# Tuning a nanobody against a Prolixibacteraceae HIRAN protein

Target, a HIRAN protein from Prolixibacteraceae (possibly one domain of it): MNRFDFIKRIFLSGAAALVAKHAGAGVPERTTEIYLNSPYIAGFKYYNGSELEKHLKKNDELTLQRQPENPHDYFAVEVFRKNQKLGYLPRTDNKIVARMMDQGVKVKARIRSIDPEAQPFKRVKIRVYSEIKTGKM

Starting nanobody (VHH): DVQLVESGGGLVQPGGSLRLSCAASESIFRFNLMAWYRQGPGEQRELVAVIFSDGSTEYADSVKGRFTISRDNAKNMVYLLMSNLRPEDTAVYYCNRFRGSPWGQGTQVTVSS

Computed backbone of the complex, before any changes:
């Protein structure tokens, strides 16, 4: 049983109980991933990337954090794995994501691929996406 | 209650152009960025273009230089002018704010090759 199946079972169990109490109660909201872009992590060689590379795996979940106070890039978005900084979204690909985050959009990322033979600026490619509600059936 | 209506899709040859329209209720349109999304057969829905309330725009790399998003705040309308269409642009196109629900029915664009 993978992590998603476990979490899904817990939530469905709670939702089933609520539905039984209120016959005809609403179905839980469905969500979908909206693909945004697939950039490489920028600055990988300057942060913890070299030490962390051997621990990075495809599909590792990443956290994105806005850094609007960055003196060099108002649209800076930091990339973390757990509590360790891996770098930034590249300037060429960060503005749309940053502006969406500033509007309250929940934006997530995960590792799409790792190429240890590539130059550092093309070593870790990530998938950036948001989860949004698709409505009830 | 229908709050989003996409239109303007159709069948077009590669290299052709289409203009999509989106009528949105004021409650969806006001103070929000508006976006076009698309979903191809068997694909996840993806962001195509964004227009902010101040009129500035951002585009997915796959459509940059070919598509133009615009808005008419007085009429609560959003448009997508698509040029130099390719078979991979075939999808149902949706207009919405960045937060999701509610969604319209979308408008089908088919680029035949």

The site combined a helical face of the target (K95, I96, R99, M100, Q103), neighboring strands (E33 to L36, R127, S130, I132) and the loop residues D93, G104 and V105. The nanobody's framework paired backbone to backbone with target Y35, while its CDRs lay over and beside the helix.

All structures and binding outcomes here were computed, and none was measured. Numbering runs sequentially along each chain rather than following an antibody scheme. Every mutation was made in the binder and compared with the baseline, meaning the best design up to that step.

## 1. S101D

Binder S101, in CDR3, made a backbone-to-backbone hydrogen bond with target K133. Engineered into the starting design, S101D was predicted to tighten binding and became the baseline.

D101 packed against target K133 and hydrogen-bonded to the backbone of G135, while binder F98 picked up target I132. An acidic side chain plausibly suited this lysine-rich tail, although no salt bridge appeared.

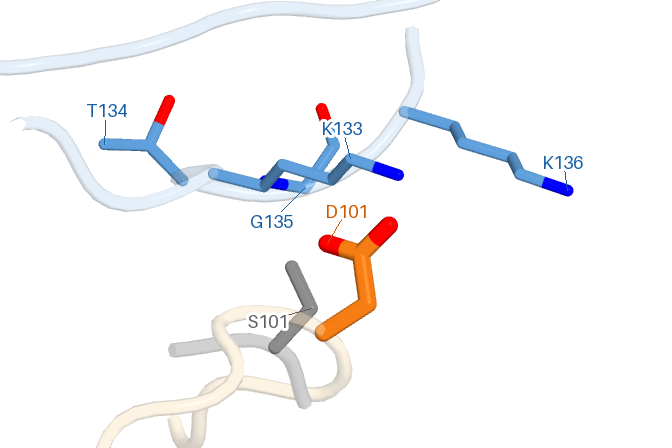
S101D beside target K133, T134, G135 and K136, with the old side chain gray, the new one orange and target residues blue. These views use one predicted model apiece and draw its polar contacts as dashes; the text goes by what most predictions agree on, which may be fewer bonds.

## 2. R99Y

The binder's own R99, in CDR3, only grazed target I132 at this stage. R99Y was predicted to leave binding about unchanged and was not kept.

The tyrosine brushed target G104 and V105, and binder W103 lost its contact with target T134. Trading one marginal contact for another apparently counted for little.

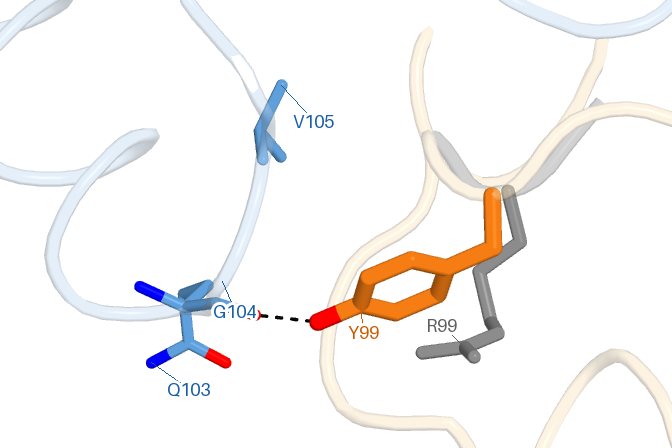
Binder R99Y near target Q103, G104 and V105, with the old binder laid onto the new pose.

## 3. D54S

Binder D54, in CDR2, lay at the edge of contact with target R99. Predicted binding under D54S was severely impaired, so the aspartate stayed.

The variant had no reliable pose to inspect. Serine removed a negative charge near the arginine, and since electrostatic attraction reaches beyond direct contact, that charge may have mattered more than the light touch suggested.

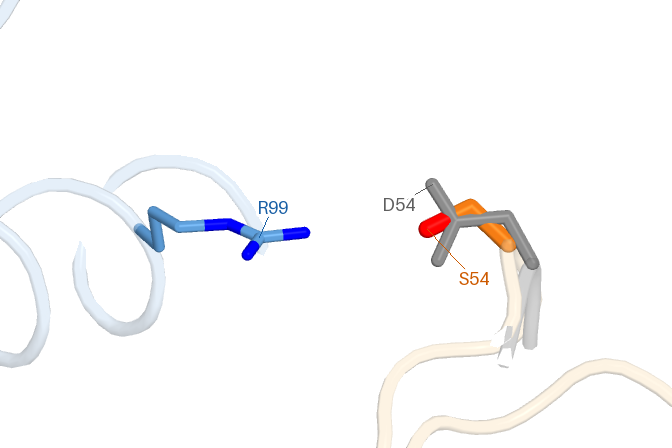
D54S near target R99, with the variant laid onto the baseline pose.

## 4. S56H

Binder S56, also in CDR2, hydrogen-bonded to target R99. S56H came out far worse in the prediction and was dropped.

The complex could not be modelled with confidence. A bulky imidazole may have been a poor substitute for a small hydroxyl so close to the arginine.

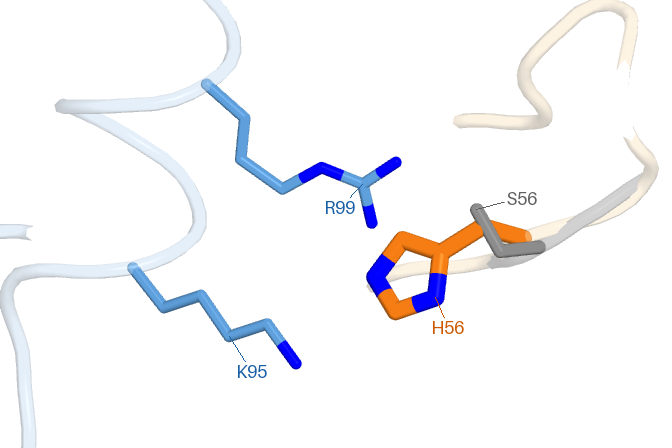
S56H near target K95 and R99, with the variant laid onto the baseline pose.

## 5. L33F

Binder L33, in CDR1, packed against target Q103. The L33F variant was expected to bind more tightly than the baseline and replaced it.

F33 also packed on Q103, perhaps offering the glutamine a broader, flatter surface. The contacts alone did not explain the gain, since several were lost: binder L47 with target M100, binder F98 with target I132, and a salt bridge from binder E58 to target R99.

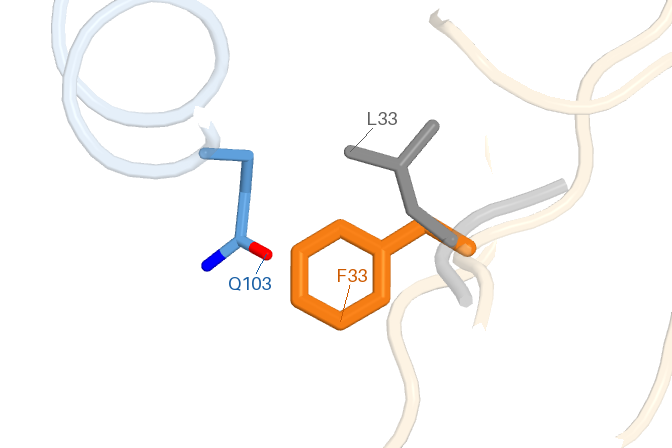
L33F beside target Q103.

## 6. F52E

Binder F52, in CDR2, packed against target R99. F52E fell far below the baseline in predicted binding and was discarded.

No trustworthy pose emerged. A glutamate near an arginine looks attractive on paper, but binder D54 and E58 already supplied negative charge nearby. The mutation probably crowded like charges while removing a ring that the arginine could lie against.

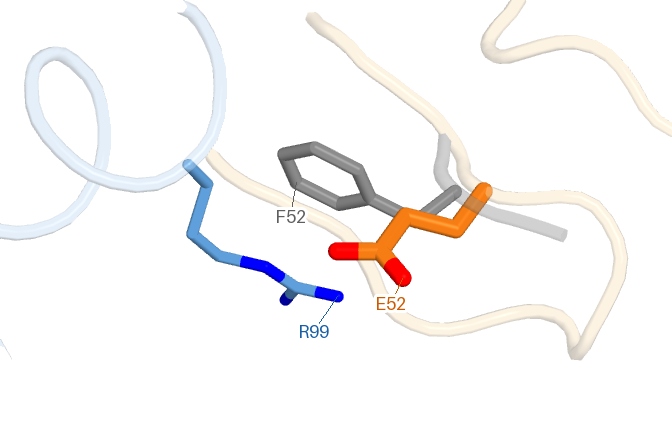
F52E near target R99, with the variant laid onto the baseline pose.

## 7. F33W

Binder F33 rested on target Q103. Introducing F33W loosened predicted binding, so phenylalanine stayed.

W33 kept Q103 and also reached target R99, but the extra contact did not translate into a better design. The larger indole may have fitted awkwardly beside an arginine already engaged by CDR2.

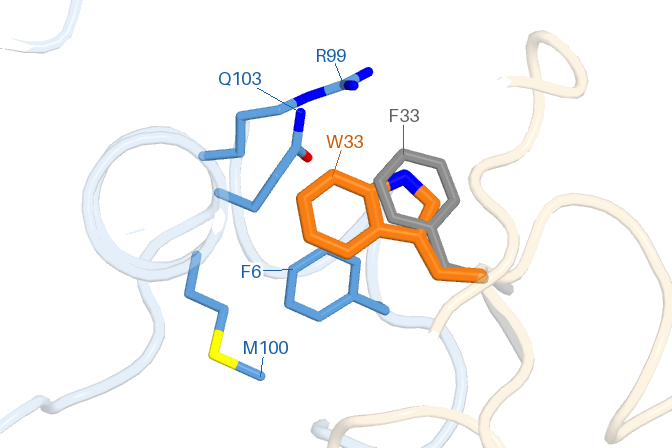
F33W with target F6, R99, M100 and Q103, the old binder laid onto the new pose.

## 8. S56T

Binder S56 still held its hydrogen bond to target R99. S56T was predicted to leave binding roughly where it was and was not adopted.

The pose shifted, and T56 only skimmed the arginine. Binder D54 lost the salt bridge it had by then with target R99, binder E58 stopped packing on target K95, and binder W103 gained target I132. Threonine's similarity to serine may explain the tolerance, as the hydrogen bond itself seemed dispensable here.

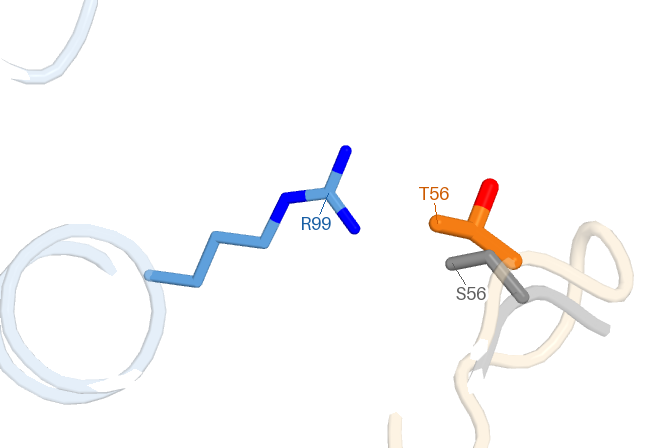
S56T beside target R99.

## 9. F98L

Binder F98, in CDR3, packed on target M100 and V105. Predicted binding under F98L improved by a large margin, and the variant became the baseline.

In a shifted pose, L98 packed on target V105 and I132, while binder F33 added target M100 and V105 to its Q103 contact. The smaller, more flexible leucine seemingly let both residues settle onto this hydrophobic patch. That apparently outweighed losing binder Q44's hydrogen bond to the target E33 backbone and binder E58's packing on target K95.

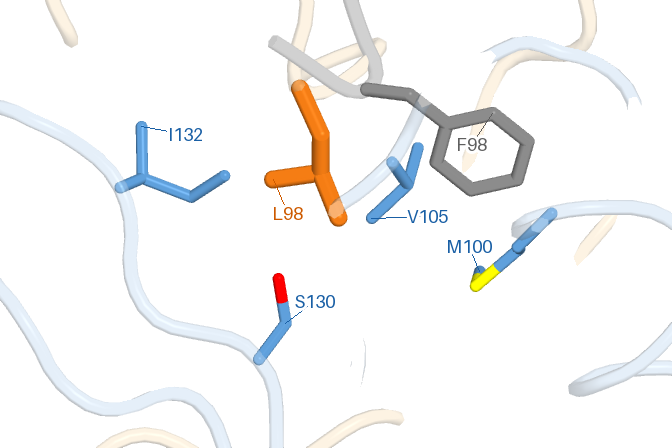
F98L among target M100, V105, S130 and I132.

## 10. F33M

Binder F33 now spanned target M100, Q103 and V105. F33M worsened predicted binding and was set aside.

Methionine held only Q103, the pose moved, and binder L98 lost target I132. New packing by binder F52 on target Q103 and binder E58 on target K95 and R99 did not make up the difference. The flexible chain probably could not cover the patch as the ring had.

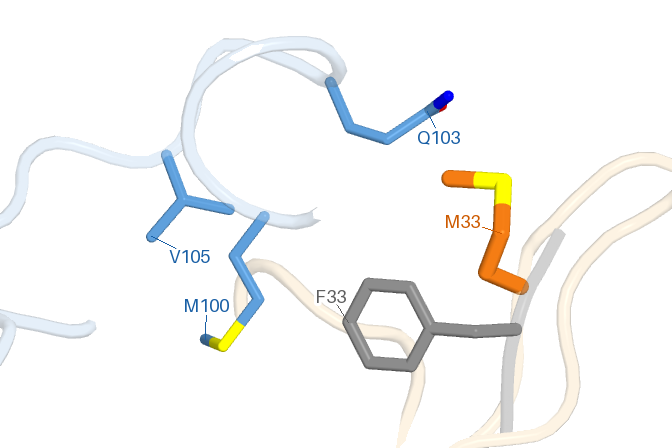
F33M near target M100, Q103 and V105.

## 11. L98V

Binder L98 bridged target V105 and I132. The L98V variant was predicted to bind less tightly than the baseline, so leucine remained.

V98 packed on target Q103 and V105 but no longer reached I132. As the pose shifted, binder F33 lost target M100 and V105 and binder W103 lost target I34, although binder D101 regained target K133. With phenylalanine seemingly too bulky and valine too short, leucine looked like the best fit of the three.

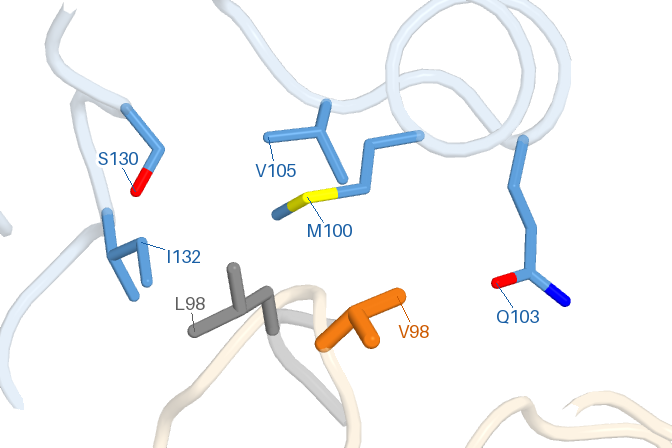
L98V among target M100, Q103, V105, S130 and I132.

## 12. F31R

Binder F31, in CDR1, made only glancing contact with target Q103. F31R matched the baseline in the prediction and was not carried forward.

R31 was just as peripheral, while binder R99 gained packing on target Q103 and V105. Indifference to such a drastic change in chemistry suggested that position 31 contributed little.

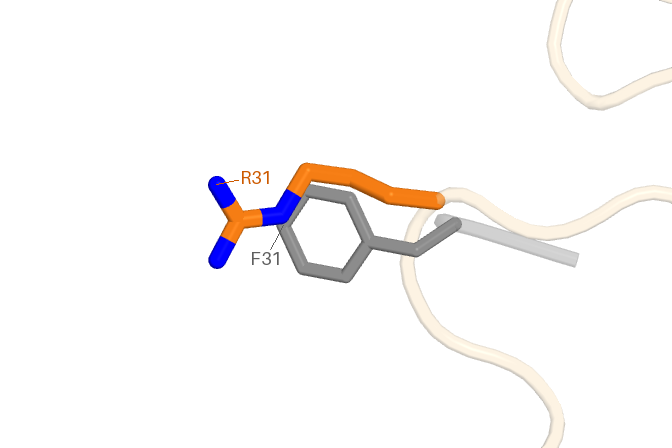
F31R, with no target residue close enough to be drawn.

## 13. D54A

In this baseline, binder D54 formed a salt bridge with target R99. The D54A mutation sharply loosened predicted binding and was rejected.

As with serine, no dependable pose was found. A polar and a nonpolar replacement had now fared similarly, pointing to the carboxylate as the likely requirement.

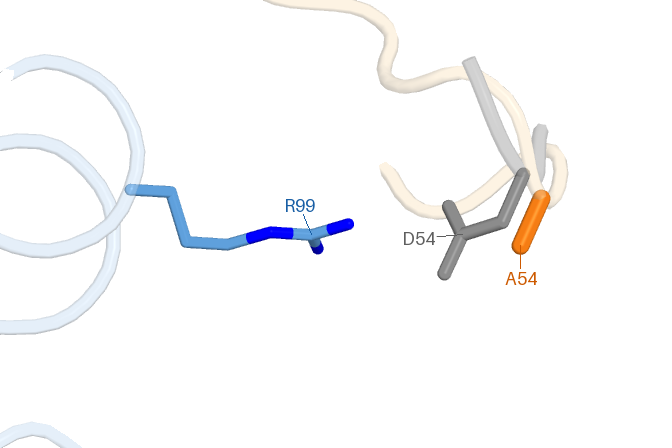
D54A near target R99, with the variant laid onto the baseline pose.

## 14. R99Q

Binder R99 hydrogen-bonded to the backbone of target Q103. R99Q was predicted to weaken binding, so arginine stayed.

Glutamine kept that bond, but the pose shifted. Binder F33 lost target M100 and V105, and binder L98 exchanged target I132 for M100. Since tyrosine had been tolerated in an earlier baseline, charge alone was an unconvincing explanation, and the disturbed packing nearby seemed more likely.

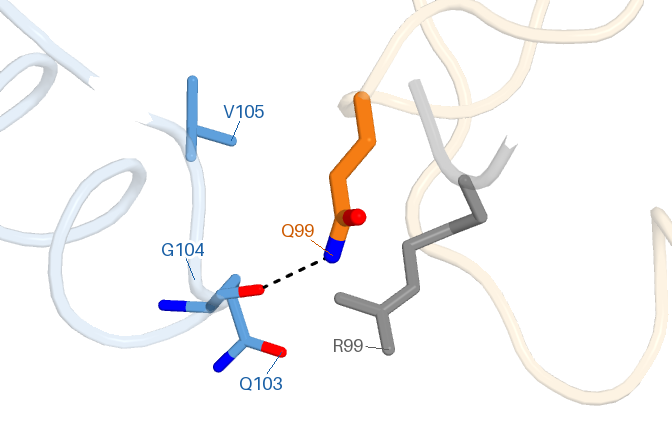
Binder R99Q near target Q103, G104 and V105, with the old binder laid onto the new pose.

## 15. F33I

The ring of binder F33 covered target M100, Q103 and V105. Modelled binding under F33I was impaired, and the baseline stood.

I33 touched only Q103. In the altered pose, binder L98 lost target I132 and binder W103 lost target I34, while binder Y37, Q44 and E58 gained contacts with target I132, E33 and K95, respectively. Hydrophobicity alone apparently could not replace the ring's shape.

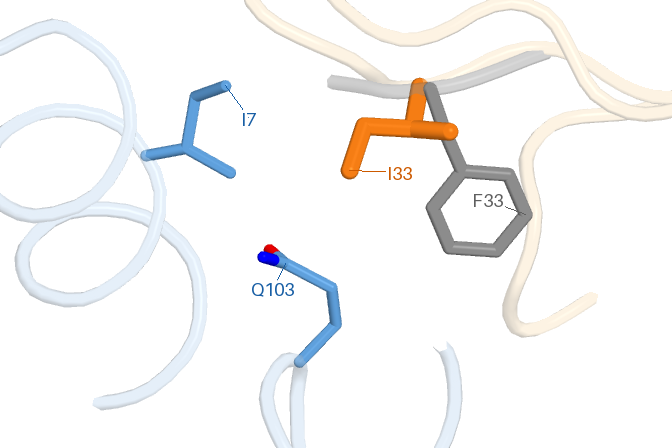
F33I with target I7 and Q103, the old binder laid onto the new pose.

## 16. S56G

Binder S56 offered its hydroxyl to target R99. S56G made predicted binding much worse and was not retained.

The variant could not be placed confidently on the target. Glycine removed the side chain and may have made CDR2 too flexible. Together with the histidine and threonine results, this suggested a preference for a small, hydroxyl-bearing residue.

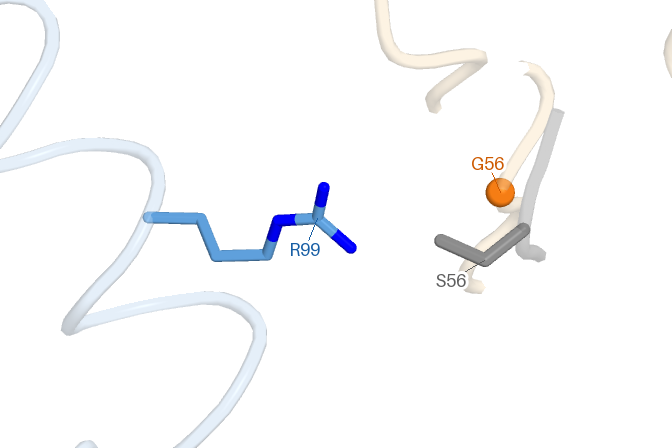
S56G beside target R99.

## 17. F33L

F33L restored the starting residue at binder position 33, where phenylalanine contacted target M100, Q103 and V105. The variant was expected to bind more weakly than the baseline and was dropped.

Leucine reached only Q103 and the pose shifted, separating binder L98 from target I132 and binder W103 from target I34. Binder Q44 regained the target E33 backbone and binder E58 gained contacts with target K95 and R99, evidently too little to compensate. Phenylalanine had thus outranked leucine with either residue at position 98.

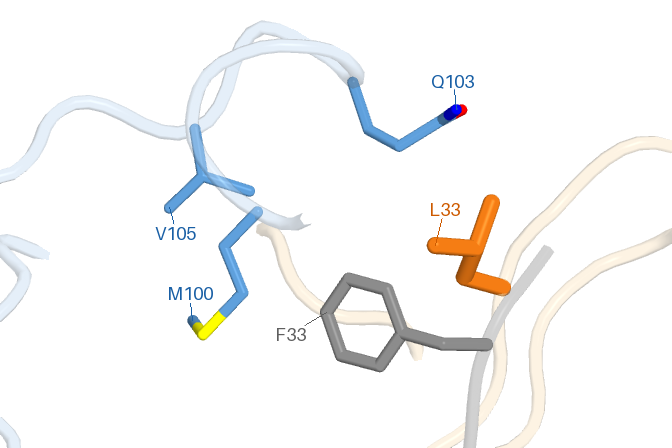
F33L near target M100, Q103 and V105.

## 18. F33A

F33A removed the ring with which binder F33 packed on target M100, Q103 and V105. Its computed binding roughly matched the baseline, which was kept.

A33 hardly touched Q103, and the pose moved. Binder D54 lost its salt bridge, and binder L98 and W103 lost target I132 and I34. Meanwhile binder F52 gained target Q103, binder Y37 gained target I132, and binder Q44 bonded to the target E33 backbone. Alanine may have left room for another arrangement, but the contacts did not clearly explain why it fared better than the mid-sized residues.

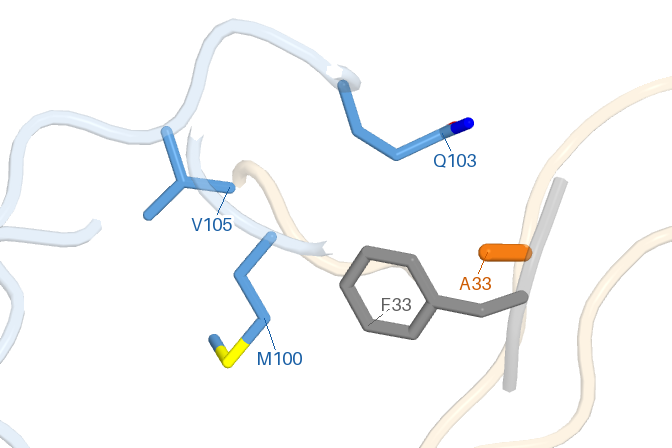
F33A near target M100, Q103 and V105.

## What this target wants from a binder

The best design overall was L33F+F98L+S101D: DVQLVESGGGLVQPGGSLRLSCAASESIFRFNFMAWYRQGPGEQRELVAVIFSDGSTEYADSVKGRFTISRDNAKNMVYLLMSNLRPEDTAVYYCNRLRGDPWGQGTQVTVSS

It was predicted to bind far better than the starting nanobody, with moderate confidence in the modelled interface.

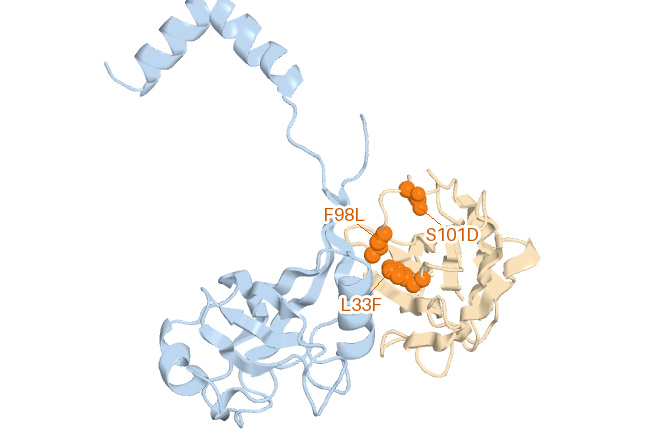
The final complex, with the target pale blue, the binder pale orange and the side chains that differ from the start as orange spheres.

Around target R99, the predictions favored an aromatic ring at binder position 52, a carboxylate at 54 and serine or threonine at 56. This was the least forgiving region. Neutralizing D54, replacing F52 with an acid, or putting histidine or glycine at 56 each carried a large predicted penalty.

On the patch formed by target M100, Q103, V105 and I132, the predictions favored phenylalanine at binder position 33 with leucine at 98. More bulk was not reliably better. They disfavored phenylalanine or valine at 98 and tryptophan or mid-sized aliphatic residues at 33, although alanine at 33 was tolerated.

At the edges, aspartate was favored at binder position 101, even though its contacts did not persist in the final model. Position 31 accepted arginine, and position 99 tolerated tyrosine but fared worse with glutamine.

The rest of the modelled interface was never mutated, so its preferences remain untested. Binder R45 and L47 paired with the backbone of target Y35, binder L47 packed on target L36, I96 and M100, and binder Y37 and W103 covered target I34. Binder Q44 hydrogen-bonded to target E33 and R127, binder E58 formed a salt bridge with target K95, and binder D61 remained close to the like-charged target D93.